# Editing a helical minibinder against an ArsR family regulator

Target, an ArsR family transcriptional regulator from Thermofilum pendens (possibly a single domain): MEPADRLKVLEEVFPESRKSIRVLSLFLSNPHESFTKYMVEKLAAVNKAGDVLERLTSLGILCLVDENPRAYRLNTDNVLVRKLLRLLEQL

Starting binder, 83 residues: MPPPSPEEFSAERIRSRRQFRKYLIEGRDEYQPVRKKIEKAAKILKKSKSPAGRRKYKRLQRKAELALLRIIASLADKLEEAQ

Co-folded model of the target and the binder:
Amino acid sequence: MEPADRLKVLEEVFPESRKSIRVLSLFLSNPHESFTKYMVEKLAAVNKAGDVLERLTSLGILCLVDENPRAYRLNTDNVLVRKLLRLLEQL
Amino acid sequence: MPPPSPEEFSAERIRSRRQFRKYLIEGRDEYQPVRKKIEKAAKILKKSKSPAGRRKYKRLQRKAELALLRIIASLADKLEEAQ
Repeated sequence: MEPADRLKVLEEVFPESRKSIRVLSLFLSNPHESFTKYMVEKLAAVNKAGDVLERLTSLGILCLVDENPRAYRLNTDNVLVRKLLRLLEQL
Repeated sequence: MPPPSPEEFSAERIRSRRQFRKYLIEGRDEYQPVRKKIEKAAKILKKSKSPAGRRKYKRLQRKAELALLRIIASLADKLEEAQ
């Protein structure tokens, strides 16, 4: 089963947080890849991901790893991120 | 100890996914009152034209999202303990 499919239940339980969950699921499924805002919007099927990307970066869940254009990667050193990756391994 | 067969591995994963959904629903019940309070305050501040109001709105959005992520992440430990 694809990692993104394992997290689909999150959107069902927390429909009001669908955009954040979709963005987070993309990064958790690709923990060593970087994505620009445009790539996130296409691959996670969300509109206007800028605020979510900024918020997840400010929380330490993502890292900004490039500029012009801005690109983000999962922060695998963060304790919550490591727990989320452990959780995904159980599913 | 021998590695699990594909059937044993699949059954264990199905059980984990069912338990995960159960724990998510329980966590949502705990989270909902906290989220509603934060969202109500953030709705009022979303329309603020002052820089201070906009900063507070963003801070409340961060708090709400962090609370959600902590509930979800805590399920890693809960699932391991249930196994």

The binder laid two helices across a largely helical site. Its first helix met target Val9, Leu10 and Val13, the loop carrying Phe14 and Glu16, and the C-terminal Leu91. Its second ran from target Arg55 and Leu59 to the stretch between Leu80 and Gln90.

Nothing here was measured; all structures and outcomes are computed predictions. Each variant was made from, and compared with, the best design so far, called the parent sequence.

## 1. E80D

Binder Glu80, on the second helix, formed a salt bridge with target Arg86 and touched Gln90, including a backbone hydrogen bond. With E80D, the predicted hold on the target was essentially unchanged. The shorter aspartate kept the bridge but lost Gln90, suggesting that those contacts added little. Glu80 stayed.

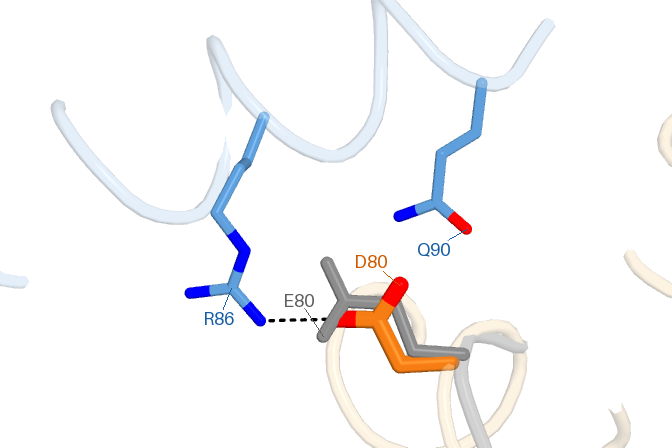
E80D beside target Arg86 and Gln90, with the old side chain gray, the new one orange and target residues blue, as in every close-up. The close-ups each come from a single predicted structure, whose polar contacts are dashed; a bond that most other predictions lack is treated as absent in the text.

## 2. Y31F and Q61L

Binder Tyr31, on the first helix, rested against target Phe14, and Gln61, on the second, against target Arg55. The modelled interaction of the Y31F and Q61L variant gained strength over the parent sequence. Both new residues kept those partners, while binder Ser16 and Arg35 gained hydrogen bonds to the target backbone. Less polar side chains may suit Phe14's ring and Arg55's hydrocarbon stem, though this variant could not apportion credit. Both edits were carried forward.

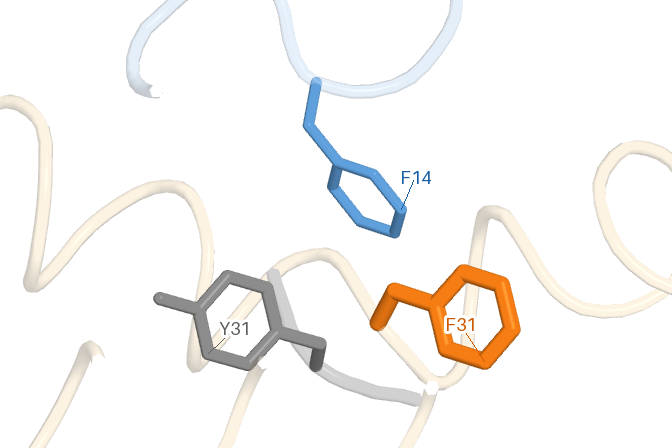
Y31F next to target Phe14.

## 3. K58L

Binder Lys58, on the second helix, had no lasting contact with the target. The K58L variant was predicted to be a worse binder than the parent sequence. Leucine found no steady partner either. Elsewhere, binder Arg62 left target Leu59, and binder Glu39 came near the like-charged target Glu16, so the cost may have been indirect. Lys58 was retained.

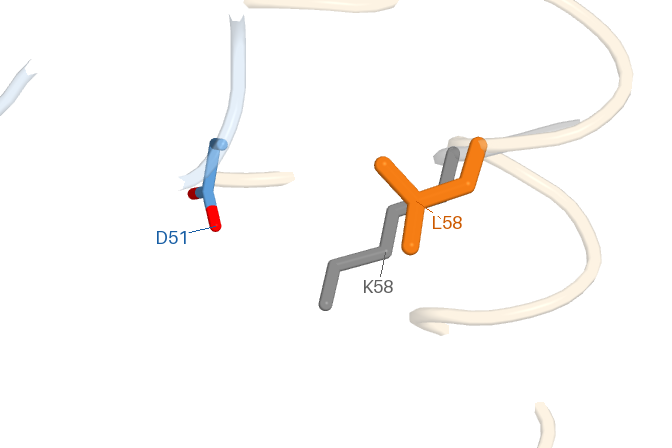
K58L with target Asp51.

## 4. E65Q and A76Y

On the binder's second helix, Glu65 hydrogen-bonded to target Ser20 and made a salt bridge with Arg55, while Ala76 touched target Leu87. The computed effect of E65Q with A76Y on binding was strongly negative. Gln65 hydrogen-bonded to both partners but lacked the charge. Tyr76 spread across target Arg86, Leu87 and Gln90, and binder Glu80 lost its bridge to Arg86. Lost charge pairing, crowding or both could be responsible. Neither edit was kept.

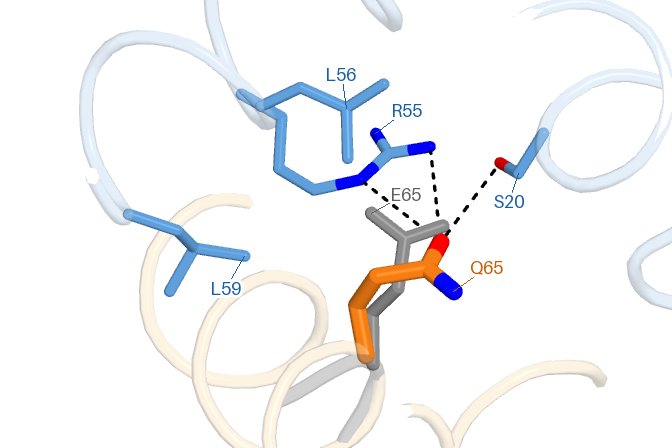
E65Q among target Ser20, Arg55, Leu56 and Leu59.

## 5. R21Q and I72Q

Binder Arg21, on the first helix, touched target Val9 and paired with Glu12; binder Ile72, on the second, nestled against target Leu10 and Leu84. Introducing R21Q and I72Q sharply lowered the predicted affinity. The variant could not be placed reliably, so its contacts were unknown. Removing a charge pair and putting an amide against leucines were both plausible causes. The parent sequence stood.

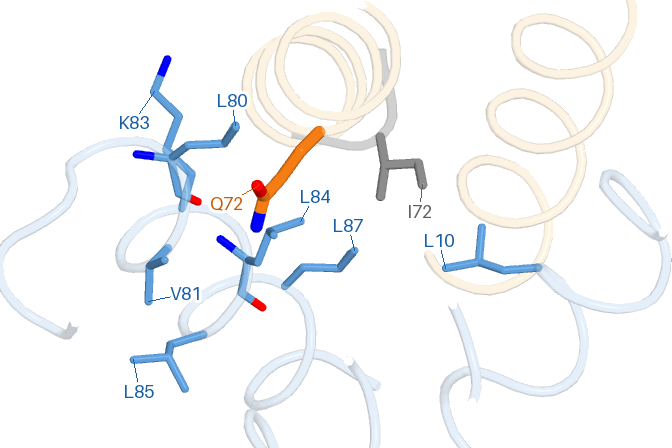
I72Q, with the variant overlaid on the earlier design's pose, near target Leu10, Leu84 and Leu87.

## 6. E65R and I72L

These edits replaced binder Glu65, partner of target Ser20 and Arg55, and Ile72, neighbor of target Leu10 and Leu84. With E65R and I72L, the predicted hold loosened greatly. Again no trustworthy binding arrangement emerged. Arginine at 65 might be repelled by target Arg55, but leucine's different branching at 72 could also have mattered. Both edits were dropped.

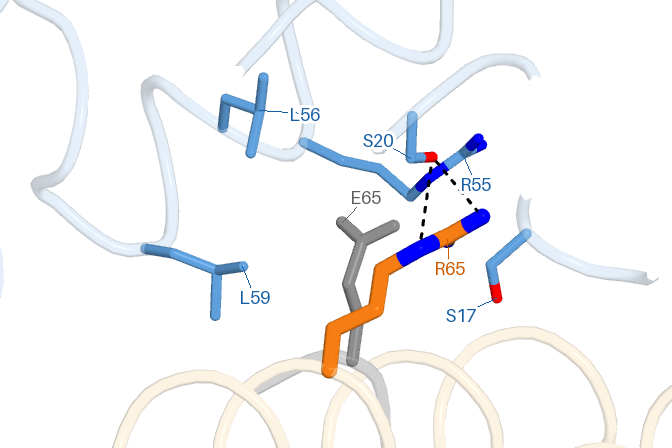
E65R with target Ser17, Ser20, Arg55, Leu56 and Leu59.

## 7. R35W

Binder Arg35, on the first helix, hydrogen-bonded to the backbone of target Val13, lay against Phe14 and formed a salt bridge with Glu16. The modelled interaction of the R35W variant lost strength against the parent sequence. Tryptophan only brushed Glu16, from which binder Ile38 and Glu39 withdrew. A neutral ring apparently could not replace arginine's charge and hydrogen bonding at this acidic loop. Arg35 remained.

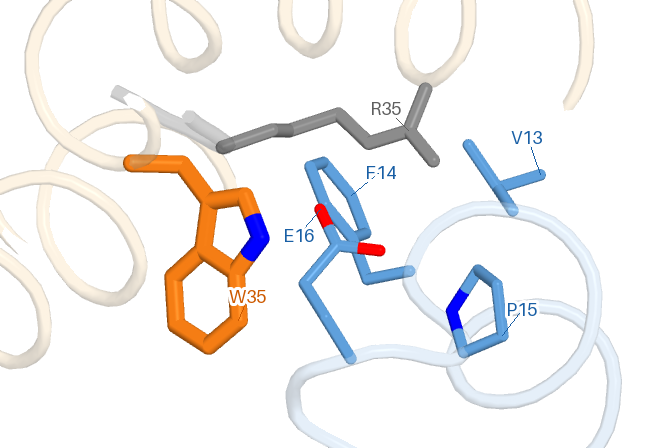
R35W beside target Val13, Phe14, Pro15 and Glu16.

## 8. R13M

Binder Arg13, early in the first helix, hydrogen-bonded to the backbone of target Glu89 and touched Gln90 and Leu91. The R13M variant came out as a worse predicted binder than the parent sequence. Methionine made no stable contact, and the pose shifted, with binder Ser16 and Arg17 losing their hydrogen bonds to the target's tail. A hydrogen-bond donor at 13 may help position this end of the helix. The edit was discarded.

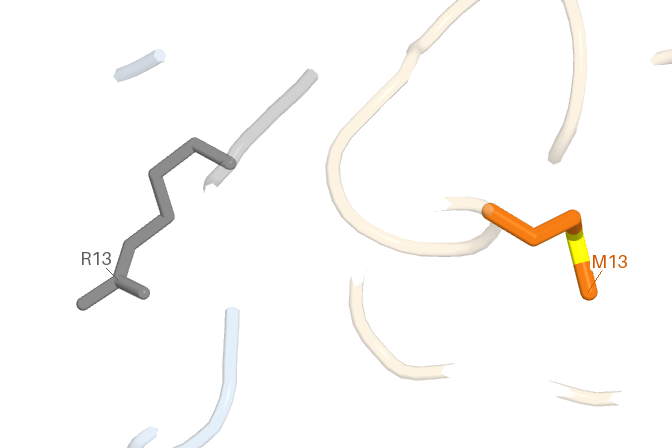
R13M, with the old binder overlaid on the new pose and no target residue near enough to draw.

## 9. F20M and E80I

Binder Phe20, on the first helix, sat among target Val9, Leu10, Leu87 and Leu91, while binder Glu80 paired with target Arg86. The predicted effect of F20M with E80I on binding was negative. Met20 reached only Leu91, and Ile80 traded the salt bridge for contact with target Gln90. A less well filled hydrophobic hollow or the missing charge could each explain the decline. Neither edit was adopted.

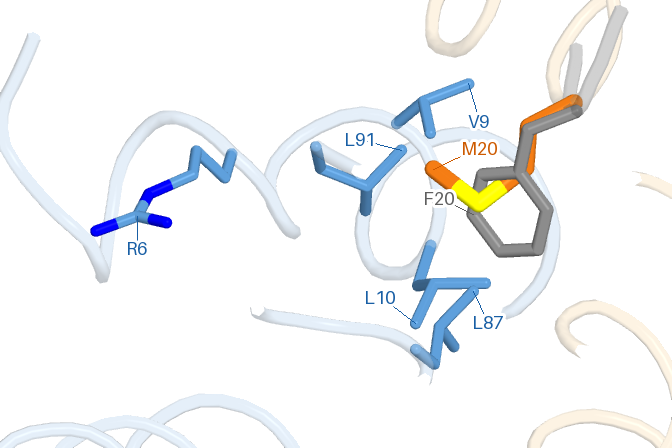
F20M among target Arg6, Val9, Leu10, Leu87 and Leu91.

## 10. I38L and L79F

Binder Ile38, on the first helix, touched target Glu16, and Leu79, on the second, touched target Gln90. Introducing I38L and L79F lowered the computed affinity. Leu38 stayed with Glu16, but Phe79 moved to target Leu87, which binder Phe20 no longer reached. The two rings may have competed for that leucine, although binder Arg35 and Glu39 also lost close contact with Glu16. The parent sequence was kept.

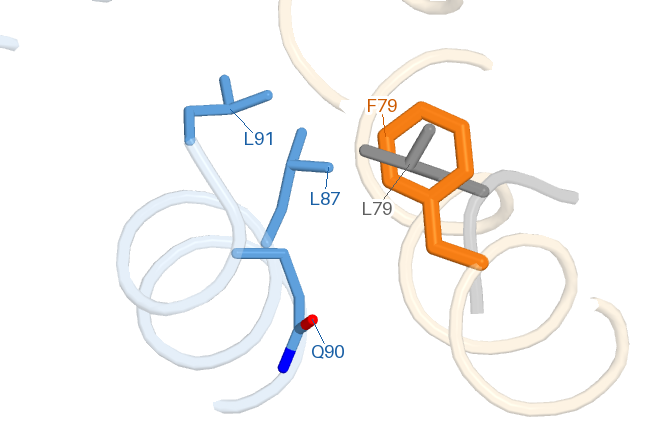
L79F near target Leu87, Gln90 and Leu91.

## 11. L79T and E80K

Binder Leu79 leaned on target Gln90, and the adjacent Glu80 bridged to target Arg86. With L79T and E80K, the modelled hold became much looser. Both new residues merely grazed the target's C-terminal stretch. Threonine offered less nonpolar surface, and lysine put a positive charge where Arg86 had met an acid; either or both may have contributed. The edits were not retained.

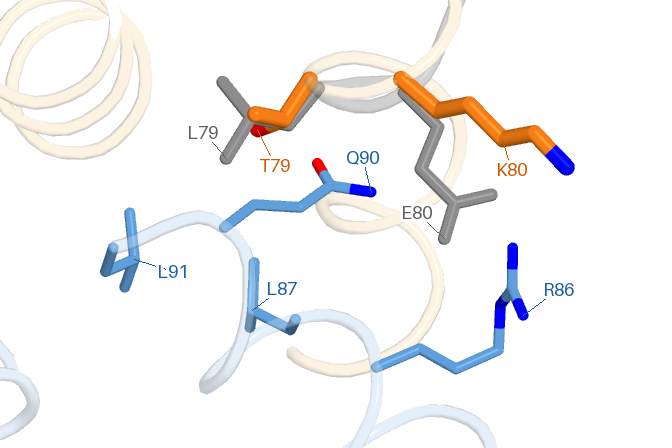
L79T and E80K with target Arg86, Leu87, Gln90 and Leu91.

## 12. R13K and R35W

Binder Arg13 engaged the target's tail from Glu89 to Leu91, and binder Arg35 the target's Val13, Phe14 and Glu16. The predicted interaction of the R13K and R35W variant lost a great deal of strength against the parent sequence. Lys13 had no persistent partner, and Trp35 only skimmed target Phe14 and Ser17. The drop exceeded that for R35W alone, perhaps because two distant anchors on one helix were disturbed together. Both arginines stayed.

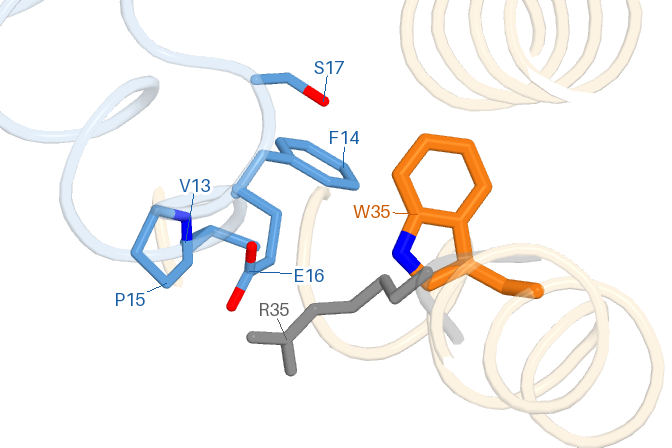
R35W beside the target stretch from Val13 to Ser17.

## 13. R62Q and A76G

On the binder's second helix, Arg62 lay across target Arg55 and Leu59, and Ala76 met target Leu87. The R62Q and A76G variant was predicted to be about as good a binder as the parent sequence. Gln62 kept only Arg55, while Gly76 gave up Leu87 and made a backbone hydrogen bond to target Gln90. The lost contacts may have been minor, or offset by that bond. The parent sequence did not change.

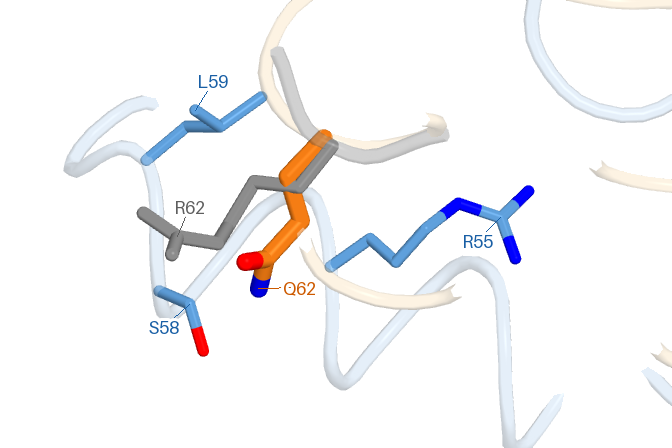
R62Q with target Arg55, Ser58 and Leu59.

## 14. S16A

Binder Ser16, on the first helix, hydrogen-bonded to the backbone of target Gln90. The computed effect of S16A on binding was positive. Alanine scarcely reached Gln90 and Leu91, but binder Phe31 gained contact with target Val13, and binder Asp77 with target Lys83. The local contacts did not explain the gain; alanine's preference for helices may have steadied the binder. S16A joined Y31F and Q61L in the parent sequence.

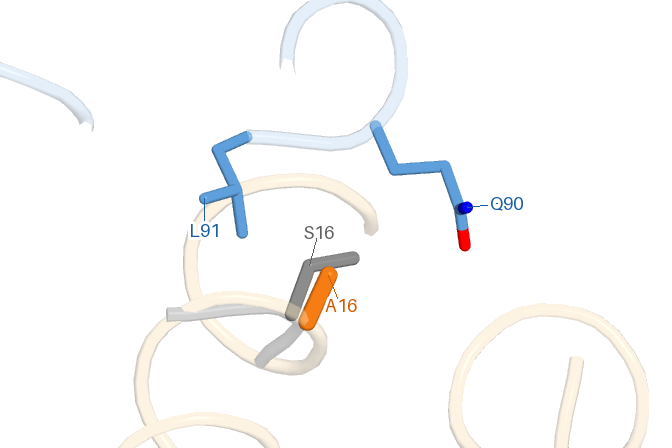
S16A near target Gln90 and Leu91.

## 15. R13K and L69I

Binder Arg13 hydrogen-bonded to the backbones of target Glu89 and Leu91, close to the like-charged Arg6. Binder Leu69, on the second helix, touched target Ile61. Introducing R13K and L69I left the predicted affinity about the same. Lys13 kept the Glu89 bond, and Ile69 reached target Leu80 as well as Ile61. Lysine could apparently serve as the donor here, with Arg35 in place, though it had not in variant 12. Neither edit was carried forward.

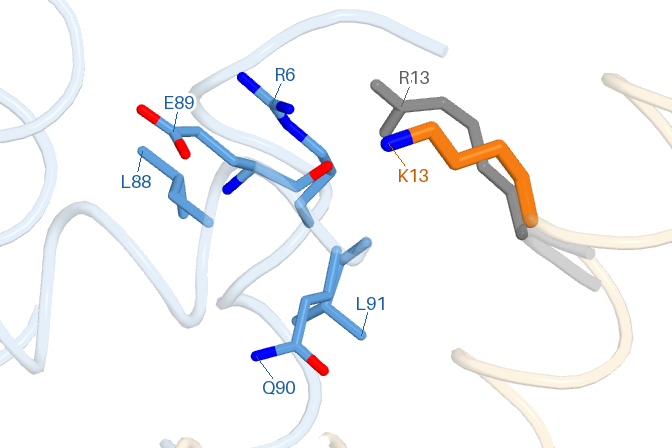
R13K with target Arg6, Leu88, Glu89, Gln90 and Leu91.

## 16. E65L and L79V

Binder Glu65 bonded to target Ser20 and Arg55 and touched Leu59, while binder Leu79 rested on target Gln90. With E65L and L79V, the predicted hold loosened. Leu65 still lay against Arg55 and Leu59 but made neither polar link, and the shorter Val79 hardly reached Gln90. Nonpolar contact may be a poor substitute for the acid, though valine could share the blame. Both edits were set aside.

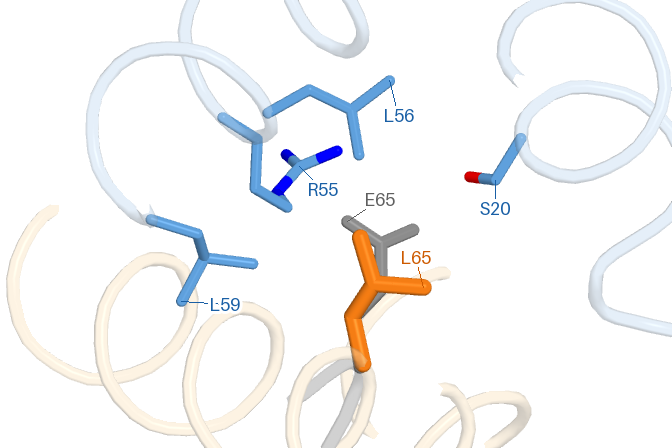
E65L among target Ser20, Arg55, Leu56 and Leu59.

## 17. Q83N

Gln83, at the binder's C-terminus beyond the second helix, made only glancing contact with target Gln90. The modelled interaction of the Q83N variant kept roughly the strength of the parent sequence. Asparagine was equally peripheral, so shortening the side chain probably altered little. Gln83 was kept.

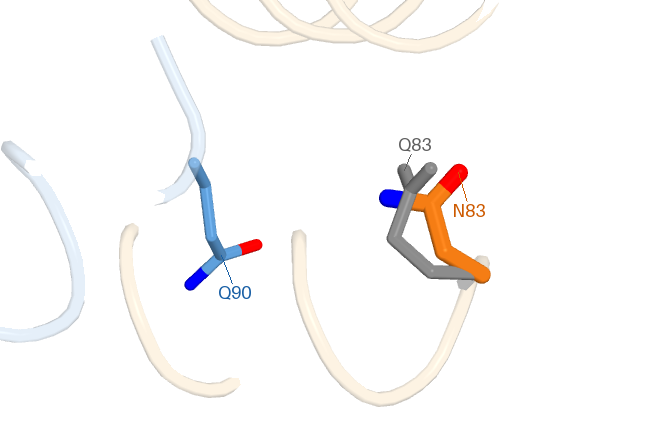
Q83N near target Gln90.

## 18. L61Q

Binder Leu61 lay along target Arg55, and this edit restored the starting glutamine. The L61Q variant was a worse predicted binder than the parent sequence, even though glutamine kept the contact and added a hydrogen bond to Arg55. That bond may not have repaid the cost of shedding water, or leucine may better support the helix. This reversal suggested that Q61L had contributed to the gain in variant 2. Leu61 stayed.

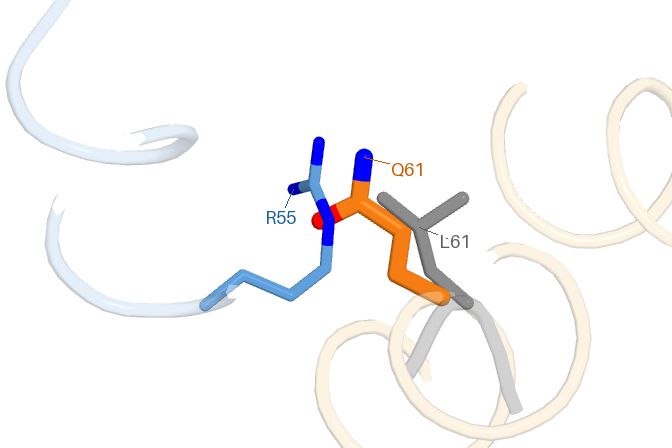
L61Q next to target Arg55.

## 19. R35W

This edit was repeated in the parent sequence carrying Ala16, where binder Arg35 still engaged target Val13, Phe14 and Glu16. The predicted effect of R35W on binding was negative. Tryptophan again touched only Glu16. Binder Arg28 took over the Val13 hydrogen bond and the Glu16 salt bridge in a shifted pose, but apparently could not make up the loss. Arg35 was retained.

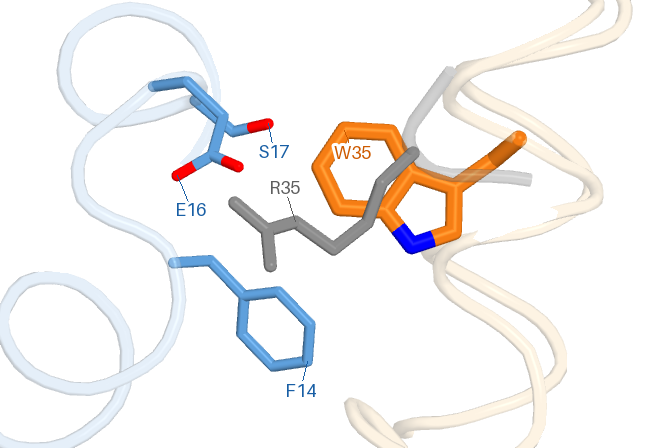
R35W, with the old binder overlaid on the new pose, near target Phe14, Glu16 and Ser17.

## The best design and what the target favors

The best design carried S16A, Y31F and Q61L. It was predicted to bind better than the starting binder, with a confidently modelled interface.

Final sequence: MPPPSPEEFSAERIRARRQFRKYLIEGRDEFQPVRKKIEKAAKILKKSKSPAGRRKYKRLLRKAELALLRIIASLADKLEEAQ

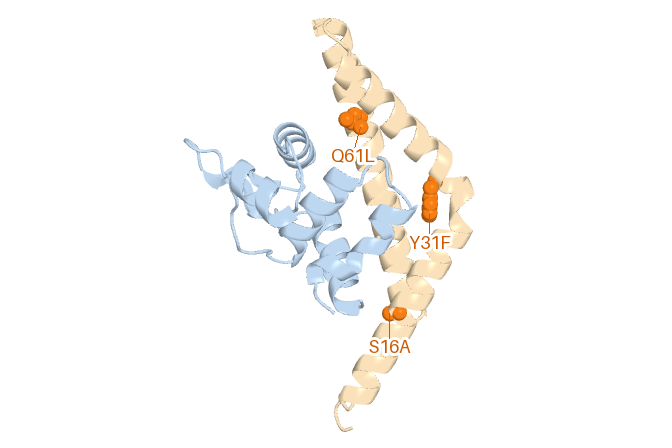
The whole final complex, with the target pale blue, the binder pale orange and side chains that differ from the start as orange spheres.

The predictions favored a hydrophobic center. Binder Phe20, Leu24 and Ile72 covered target Val9, Leu10, Leu84 and Leu87, while Phe31 and Leu68 met target Phe14. Of these, Leu24 and Leu68 were never edited, and the others only in pairs.

The clearest preferences came from single edits to the binder: arginine over tryptophan at 35, facing target Glu16; arginine over methionine at 13, by the target's tail; leucine over glutamine at 61, along target Arg55; alanine over serine at 16; and lysine over leucine at 58, despite no steady target contact.

Paired edits suggested keeping acids at binder 65 and 80, opposite target Arg55 and Arg86, arginine at 21 opposite target Glu12, a small residue at 76 and leucine at 79. Aspartate at 80 and asparagine at 83 were tolerated. Overall, the predictions argued against removing or reversing these paired charges, putting polar groups in the hydrophobic center, and adding bulky rings at 35, 76 or 79.